Interviewer: The target is pyrimidine/purine nucleoside phosphorylase from Betaproteobacteria: MSITEKIDGIAVATKANVYFDGKCVSHGIQFADGTKKSVGVILPATLTFNTGAPEVMEGVAGSCRVRLKGPDGEPGEWKTYGAGQSFDVPGNSSFDIEVSGEPYHYICHFG

The starting nanobody, numbered sequentially along its chain, is: EVQLVESGGGLVQAGGSLRLSCVASGITVKDHNMAWYRQPPGNERDWVATIDRYGTNYADSVKGRFTVSRDNAKNTLYLQMNSLEPEDTATYYCWDQQSNIWGQGTLVTVSS

In silico complex, binder last:
Amino acid sequence: MSITEKIDGIAVATKANVYFDGKCVSHGIQFADGTKKSVGVILPATLTFNTGAPEVMEGVAGSCRVRLKGPDGEPGEWKTYGAGQSFDVPGNSSFDIEVSGEPYHYICHFG
Amino acid sequence: EVQLVESGGGLVQAGGSLRLSCVASGITVKDHNMAWYRQPPGNERDWVATIDRYGTNYADSVKGRFTVSRDNAKNTLYLQMNSLEPEDTATYYCWDQQSNIWGQGTLVTVSS
Repeated sequence: MSITEKIDGIAVATKANVYFDGKCVSHGIQFADGTKKSVGVILPATLTFNTGAPEVMEGVAGSCRVRLKGPDGEPGEWKTYGAGQSFDVPGNSSFDIEVSGEPYHYICHFG
Repeated sequence: EVQLVESGGGLVQAGGSLRLSCVASGITVKDHNMAWYRQPPGNERDWVATIDRYGTNYADSVKGRFTVSRDNAKNTLYLQMNSLEPEDTATYYCWDQQSNIWGQGTLVTVSS
């Protein structure tokens, strides 16, 4: 299982996105072909994110537990993801993410 | 303290247009990931549109009819709603992702 350690040839937005009073911080990045992603870190916390468009979360370091909102609006089962593992988040939905101990580092892919 | 105040809702005939406003304080809208959501009567809150520093994105049900925009000088987010349908009837909410603050909502009723 391959872990992304660096990304070359991108523009990075130097002003970070700061969420949940600093528990999640990310930087937007843009590839030469116009593709946009973000790179971020979640410190130990339990957080709820709302999604508009679908996302894919790719783990870079650390681990987390995630539960997606089910079609009936009730939380699904917790699943654990670590470095090199990805999980999909549906659009028009939400997910809970729990980080314990070490920070969770990620790349977010949109669409 | 972060506050979002929506306005511009009301009663409109099907096929009509309406522009909603969301005036923000305590944040700078140009630097934030912001969205419009709506809650139809008796239903869950649904995502409508997102705007961030890179662009906009829309739910399939509103694509081509609704446009999200912002006026950074007025620190205000807008939702232009055209070709309104009765199914667009809902309370519309402005949301700031970074602060996780919602507005109080503004009611839009589309009559047939």

Designer: All structures and binding changes here are computational predictions rather than measurements.

Interviewer: What do the binder mutations Tyr54Leu in CDR2 and Asn100Tyr in CDR3 do together?

Designer: They are predicted to diminish binding, so the start remains our template, the best design so far. Tyr54 originally rests against target Gly28 and Lys36, while Asn100 grazes target Phe20 and Asn50. The variant cannot be placed reliably, and neither mutation can be blamed alone.

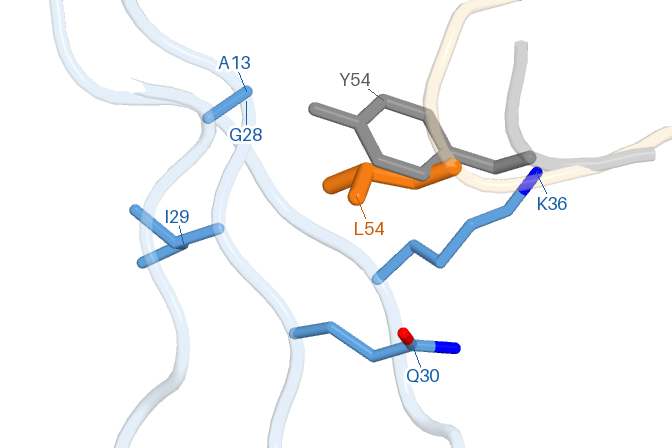
Tyr54Leu near target Gly28 and Lys36, with the old side chain gray, the new one orange and target residues blue. Only one of the repeated predictions is pictured each time, with dashes for its possible hydrogen bonds; the description keeps to bonds found in a majority of the models.

Interviewer: What about Asp31Glu in CDR1 with Gly55Ala in CDR2?

Designer: That design scores below the template. Glu31 keeps the salt bridge to target Lys15, but Ala55 loses glycine's faint contact with target Lys36, and binder Tyr54 comes away from target Gly28. Replacing a flexible glycine may disturb the loop, though the longer acid could also matter.

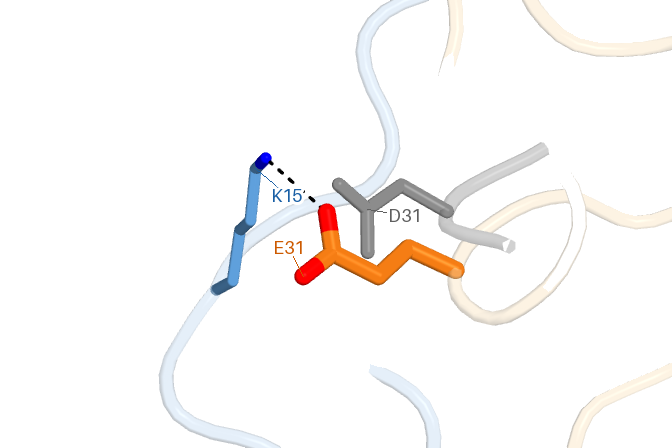
Asp31Glu beside target Lys15.

Interviewer: And Asp31Asn alone?

Designer: Predicted binding is sharply reduced, with no dependable bound structure. Asparagine is about the size of aspartate but neutral, which suggests that the charge pairing with target Lys15 is important.

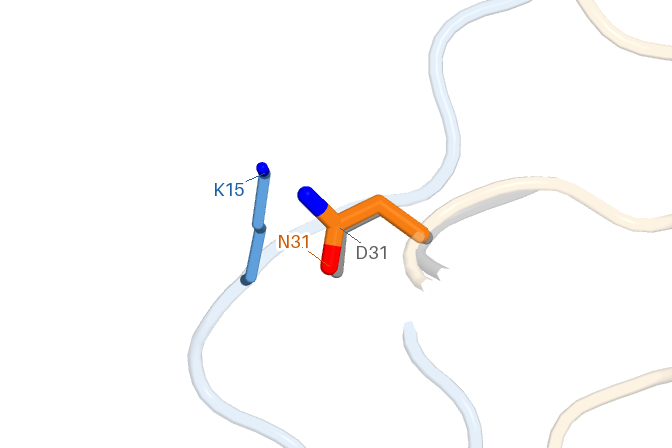
Asp31Asn beside target Lys15, overlaid on the template's pose.

Interviewer: How does Asn57Ser in CDR2 fare?

Designer: It is predicted to boost binding and joins the template. Both side chains only brush target Ala53, so the local contacts don't explain the gain. Elsewhere, binder Gln98 picks up packing against target Asn17, perhaps through a small shift in fit.

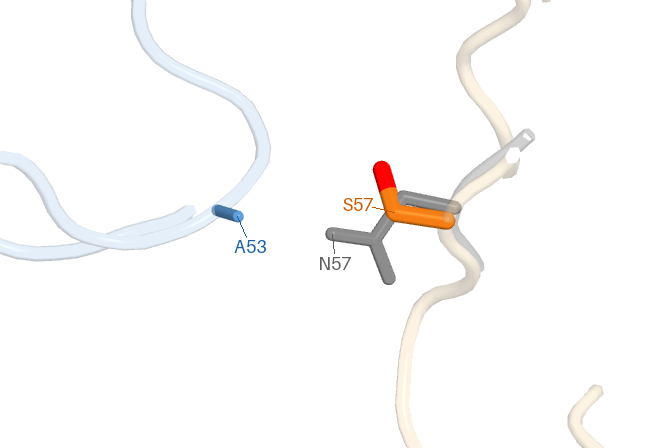
Asn57Ser beside target Ala53.

Interviewer: What happens with Asn100Trp?

Designer: It is predicted to be very damaging. Asn100 makes only glancing contact with target Phe20 and Asn50, and the much larger tryptophan may not fit there. The variant's placement is too uncertain to confirm that.

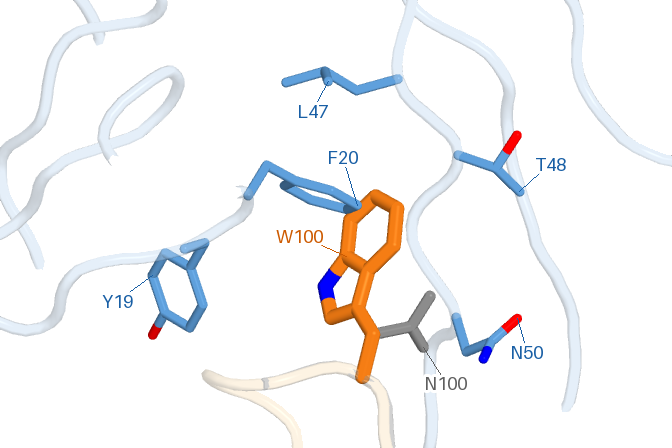
Asn100Trp near target Phe20 and Asn50, overlaid on the template's pose.

Interviewer: Suppose Tyr54Phe and Thr56Ala in CDR2 come with Gln98Asn and Asn100Gln in CDR3?

Designer: Predicted binding is improved, and all four carry forward. Tyr54 had packed against target Gly28, Gln30 and Lys36 and hydrogen-bonded to the Gly28 backbone. Phe54 gives up that bond but adds target Val12, Ala13 and Ile29, nonpolar neighbours that plausibly suit a ring without a hydroxyl. Ala56 lightly meets target Lys36, whereas threonine had no steady partner.

The shorter Asn98 keeps the hydrogen bond to target Asn17 and packing against Tyr19, while losing packing against Asn17 and Val18. The longer Gln100 settles against target Phe20, and framework Asp46 gains a hydrogen bond to target Asn92. No single mutation can take the credit.

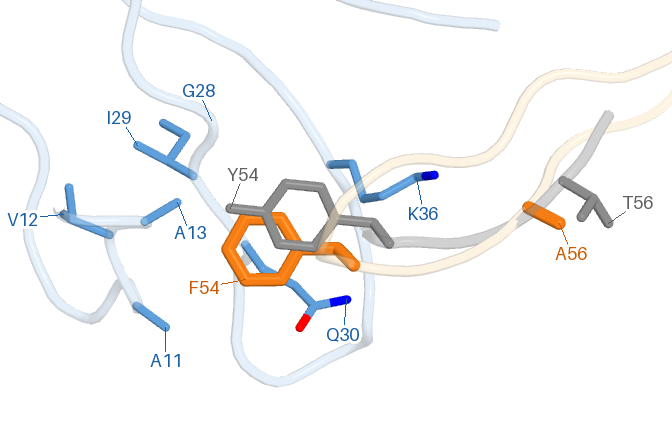
Tyr54Phe and Thr56Ala near target Val12, Ala13, Ile29 and Lys36.

Interviewer: What about Phe54Asp with Asn98Gln?

Designer: The pair scores far below the template and yields no trustworthy pose. Aspartate would put a charge on the largely nonpolar patch that Phe54 covers. That seems the likelier cause, since earlier templates accommodate Gln98, but the two aren't separated.

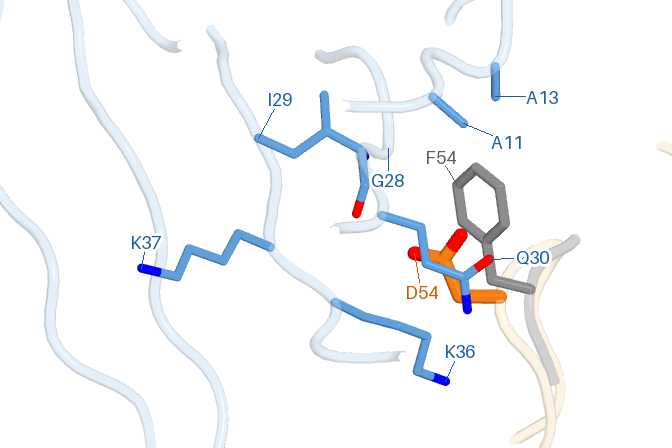
Phe54Asp near target Ala13, Ile29 and Lys36, overlaid on the template's pose.

Interviewer: How do Asp31Glu, Phe54Tyr, Gly55Thr and, in CDR3, Gln97Asp do?

Designer: They are expected to reduce affinity greatly. The new contacts can't be established. Possible costs include a branched threonine crowding the loop near target Lys36, and a shorter, charged side chain where Gln97 lay against target Tyr19.

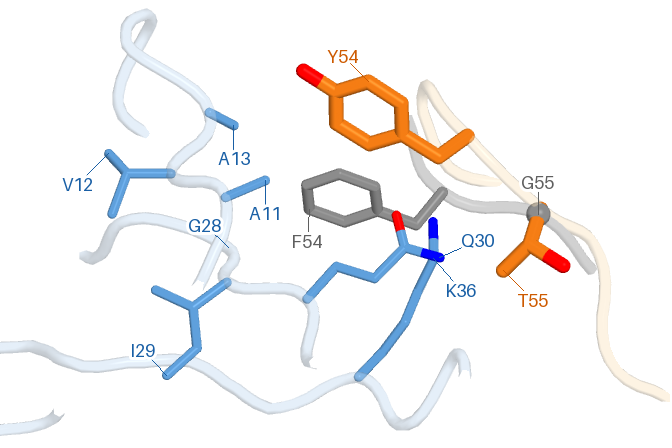
Phe54Tyr and Gly55Thr near target Val12, Gly28 and Lys36.

Interviewer: And Phe54Lys with the CDR3 mutations Trp95Ser, Gln97Asn and Asn98Ile?

Designer: Predicted binding is severely reduced, and no convincing complex emerges. The design removes the Phe54 ring, the Trp95 ring that lies on target Asn50, and the amide bonding to target Asn17. It also shortens a side chain touching target Tyr19. Any of these could contribute.

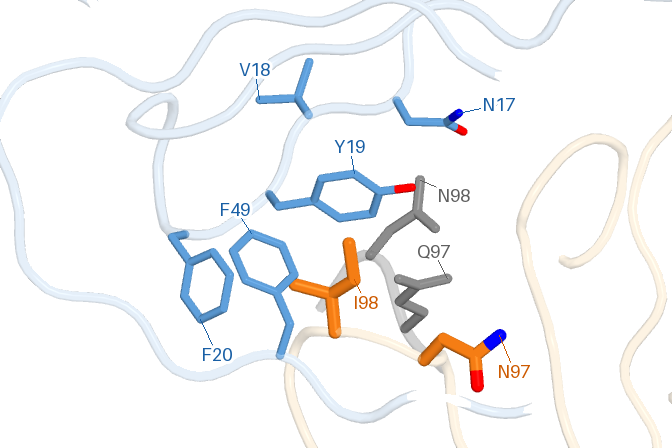
Asn98Ile and Gln97Asn near target Asn17 and Tyr19, overlaid on the template's pose.

Interviewer: What comes of Ala56Ser with Asn98His?

Designer: That combination is predicted to be highly damaging. Ser56 skims target Lys36 just as alanine does. His98 sits against target Asn17 and Tyr19 but lacks the hydrogen bond to Asn17, suggesting that packing is a poor substitute for that bond.

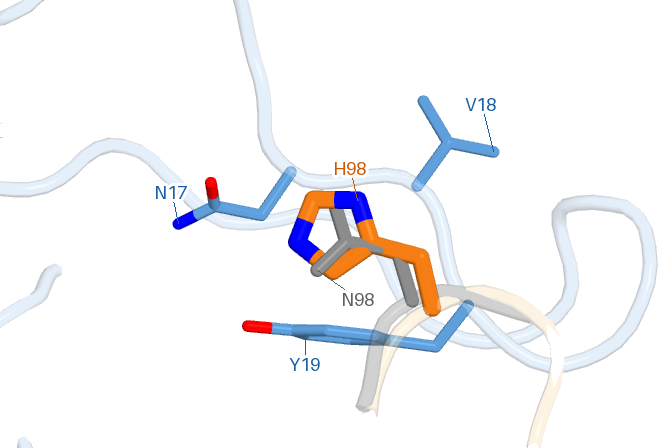
Asn98His beside target Asn17, Val18 and Tyr19.

Interviewer: How about Phe54Leu and Asn98Phe?

Designer: They are predicted to diminish binding substantially, leaving the binder's position unresolved. Leucine is nonpolar but may cover the patch around target Val12 and Ile29 less well than a flat ring. Phenylalanine's side chain cannot hydrogen-bond to target Asn17.

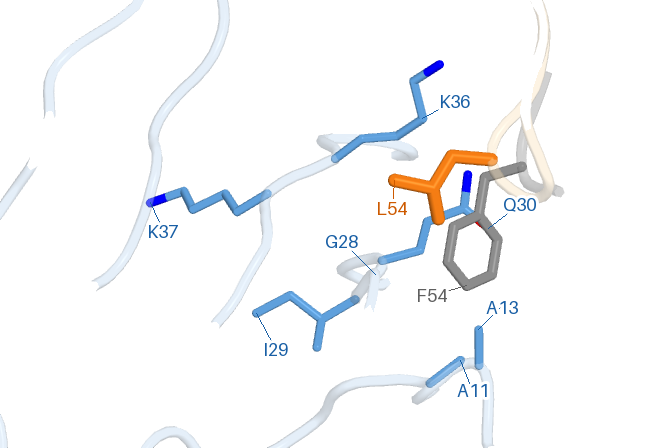
Phe54Leu near target Ala13, Ile29 and Gln30, overlaid on the template's pose.

Interviewer: What if Asp52Tyr, Phe54Ala and Gly55Gln in CDR2 accompany Asn98Leu?

Designer: The design scores far below the template, with no clear binding geometry. It gives up Asp52's salt bridge to target Lys36, most of the Phe54 side chain, Gly55's flexibility and Asn98's amide. This result can't apportion the cost among them.

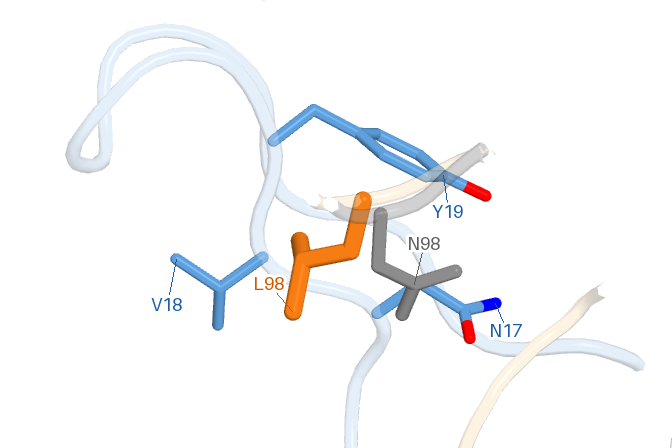
Asn98Leu near target Asn17, Val18 and Tyr19, overlaid on the template's pose.

Interviewer: And Asp31Tyr with Asn98Ile?

Designer: These are expected to reduce affinity markedly. Tyr31 still touches target Lys15, but without a salt bridge, and Ile98 meets target Asn17 and Tyr19 without a hydrogen bond. Binder Asn33 also loses its hydrogen bond to target Tyr19, and binder Trp47 its packing against target Asn92. The lost polar pairings probably matter.

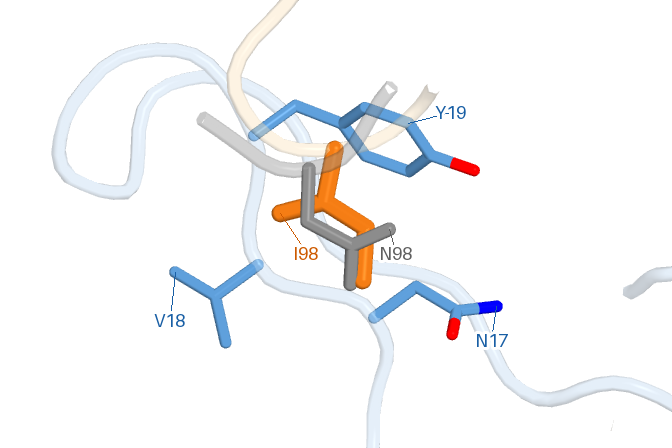
Asn98Ile beside target Asn17, Val18 and Tyr19.

Interviewer: What does Gln97Met do by itself?

Designer: Predicted binding is greatly reduced. Methionine lies against target Tyr19 as glutamine does, so the contacts don't account for the drop. The two are similar in length, which hints that the polar amide is valuable here.

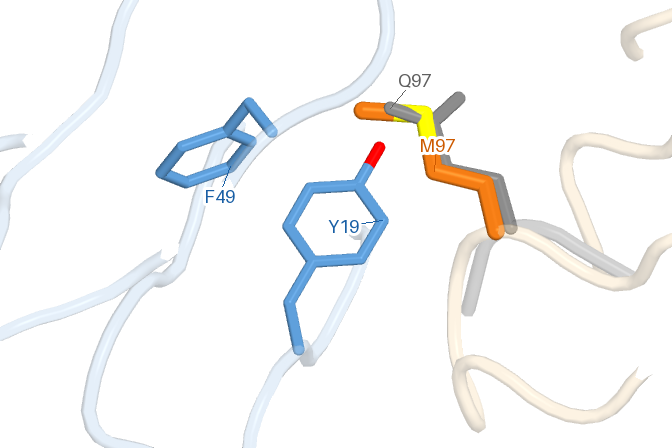
Gln97Met near target Tyr19 and Phe49.

Interviewer: How does Arg53Leu in CDR2 fare with Gln97Ile?

Designer: The pair is predicted to be strongly damaging, and its docking is uncertain. Arg53, which rests on target Ala13, loses its reach and charge. A nonpolar residue again replaces Gln97 beside target Tyr19, consistent with the methionine result, although either mutation could be responsible.

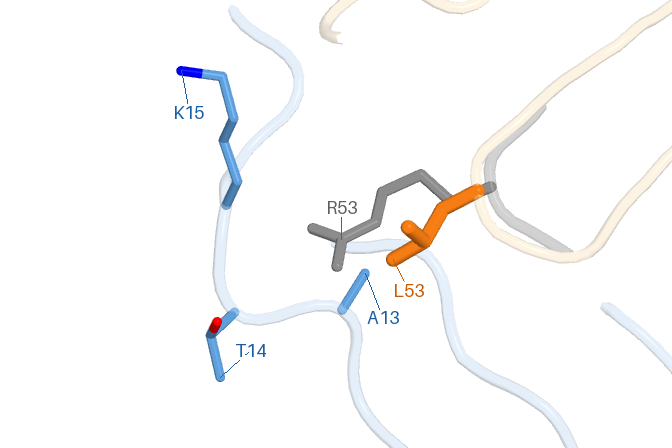
Arg53Leu near target Ala13, Thr14 and Lys15, overlaid on the template's pose.

Interviewer: What about Lys30Gly in CDR1 with Asp52Tyr?

Designer: They are expected to enhance affinity, and both enter the template. Tyr52 trades the salt bridge with target Lys36 for packing against Lys36 and Phe110, plausibly because a ring suits both lysine's hydrocarbon stem and an aromatic neighbour. Binder Phe54 releases target Lys36, while Asn98 gains packing against target Asn17. Binder position 30 has no steady contact before or after, so Tyr52 is the likelier contributor, though glycine could affect loop shape.

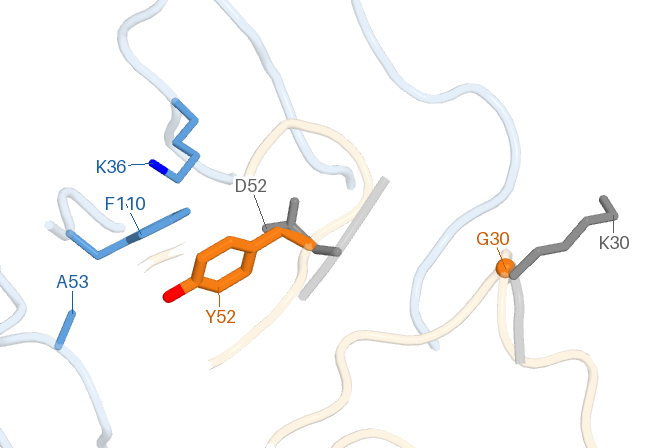
Asp52Tyr and Lys30Gly, shown with target Lys36, Ala53 and Phe110.

Interviewer: Which design is best overall?

Designer: That one, which scores far above the start and has a confidently predicted interface. It carries Lys30Gly, Asp52Tyr, Tyr54Phe, Thr56Ala, Asn57Ser, Gln98Asn and Asn100Gln: EVQLVESGGGLVQAGGSLRLSCVASGITVGDHNMAWYRQPPGNERDWVATIYRFGASYADSVKGRFTVSRDNAKNTLYLQMNSLEPEDTATYYCWDQNSQIWGQGTLVTVSS

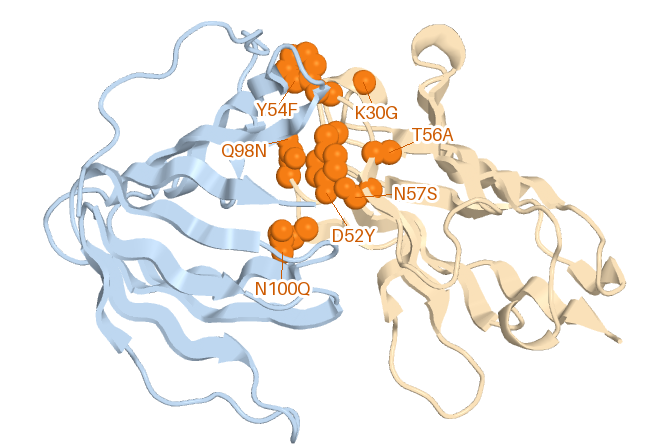
The final complex, with the target pale blue, the binder pale orange and side chains that differ from the start as orange spheres.

Interviewer: So what does this target want from a binder?

Designer: The predictions favor aromatic packing in CDR2, with Phe54 covering target Ala11 to Ala13 and Gly28 to Gln30, and Tyr52 against target Lys36 and Phe110. Elsewhere they favor well-matched polar groups: Asp31's negative charge at target Lys15, Asn98's short amide at target Asn17, and Gln97 and Gln100 against target Tyr19 and Phe20, respectively.

Unchanged residues complete the modelled interface. Asn33 hydrogen-bonds to target Tyr19 and Arg53 to the target's Lys15 backbone, while Trp47 covers target Gly52, Ala53 and Asn92, and Trp95 meets target Asn50.

The clearest things to avoid in the binder are neutralizing Asp31, methionine at 97 and tryptophan at 100. With less certainty, because those mutations come in groups, the predictions also disfavor nonaromatic residues at 54, replacing Gly55, and giving up the amide at 98.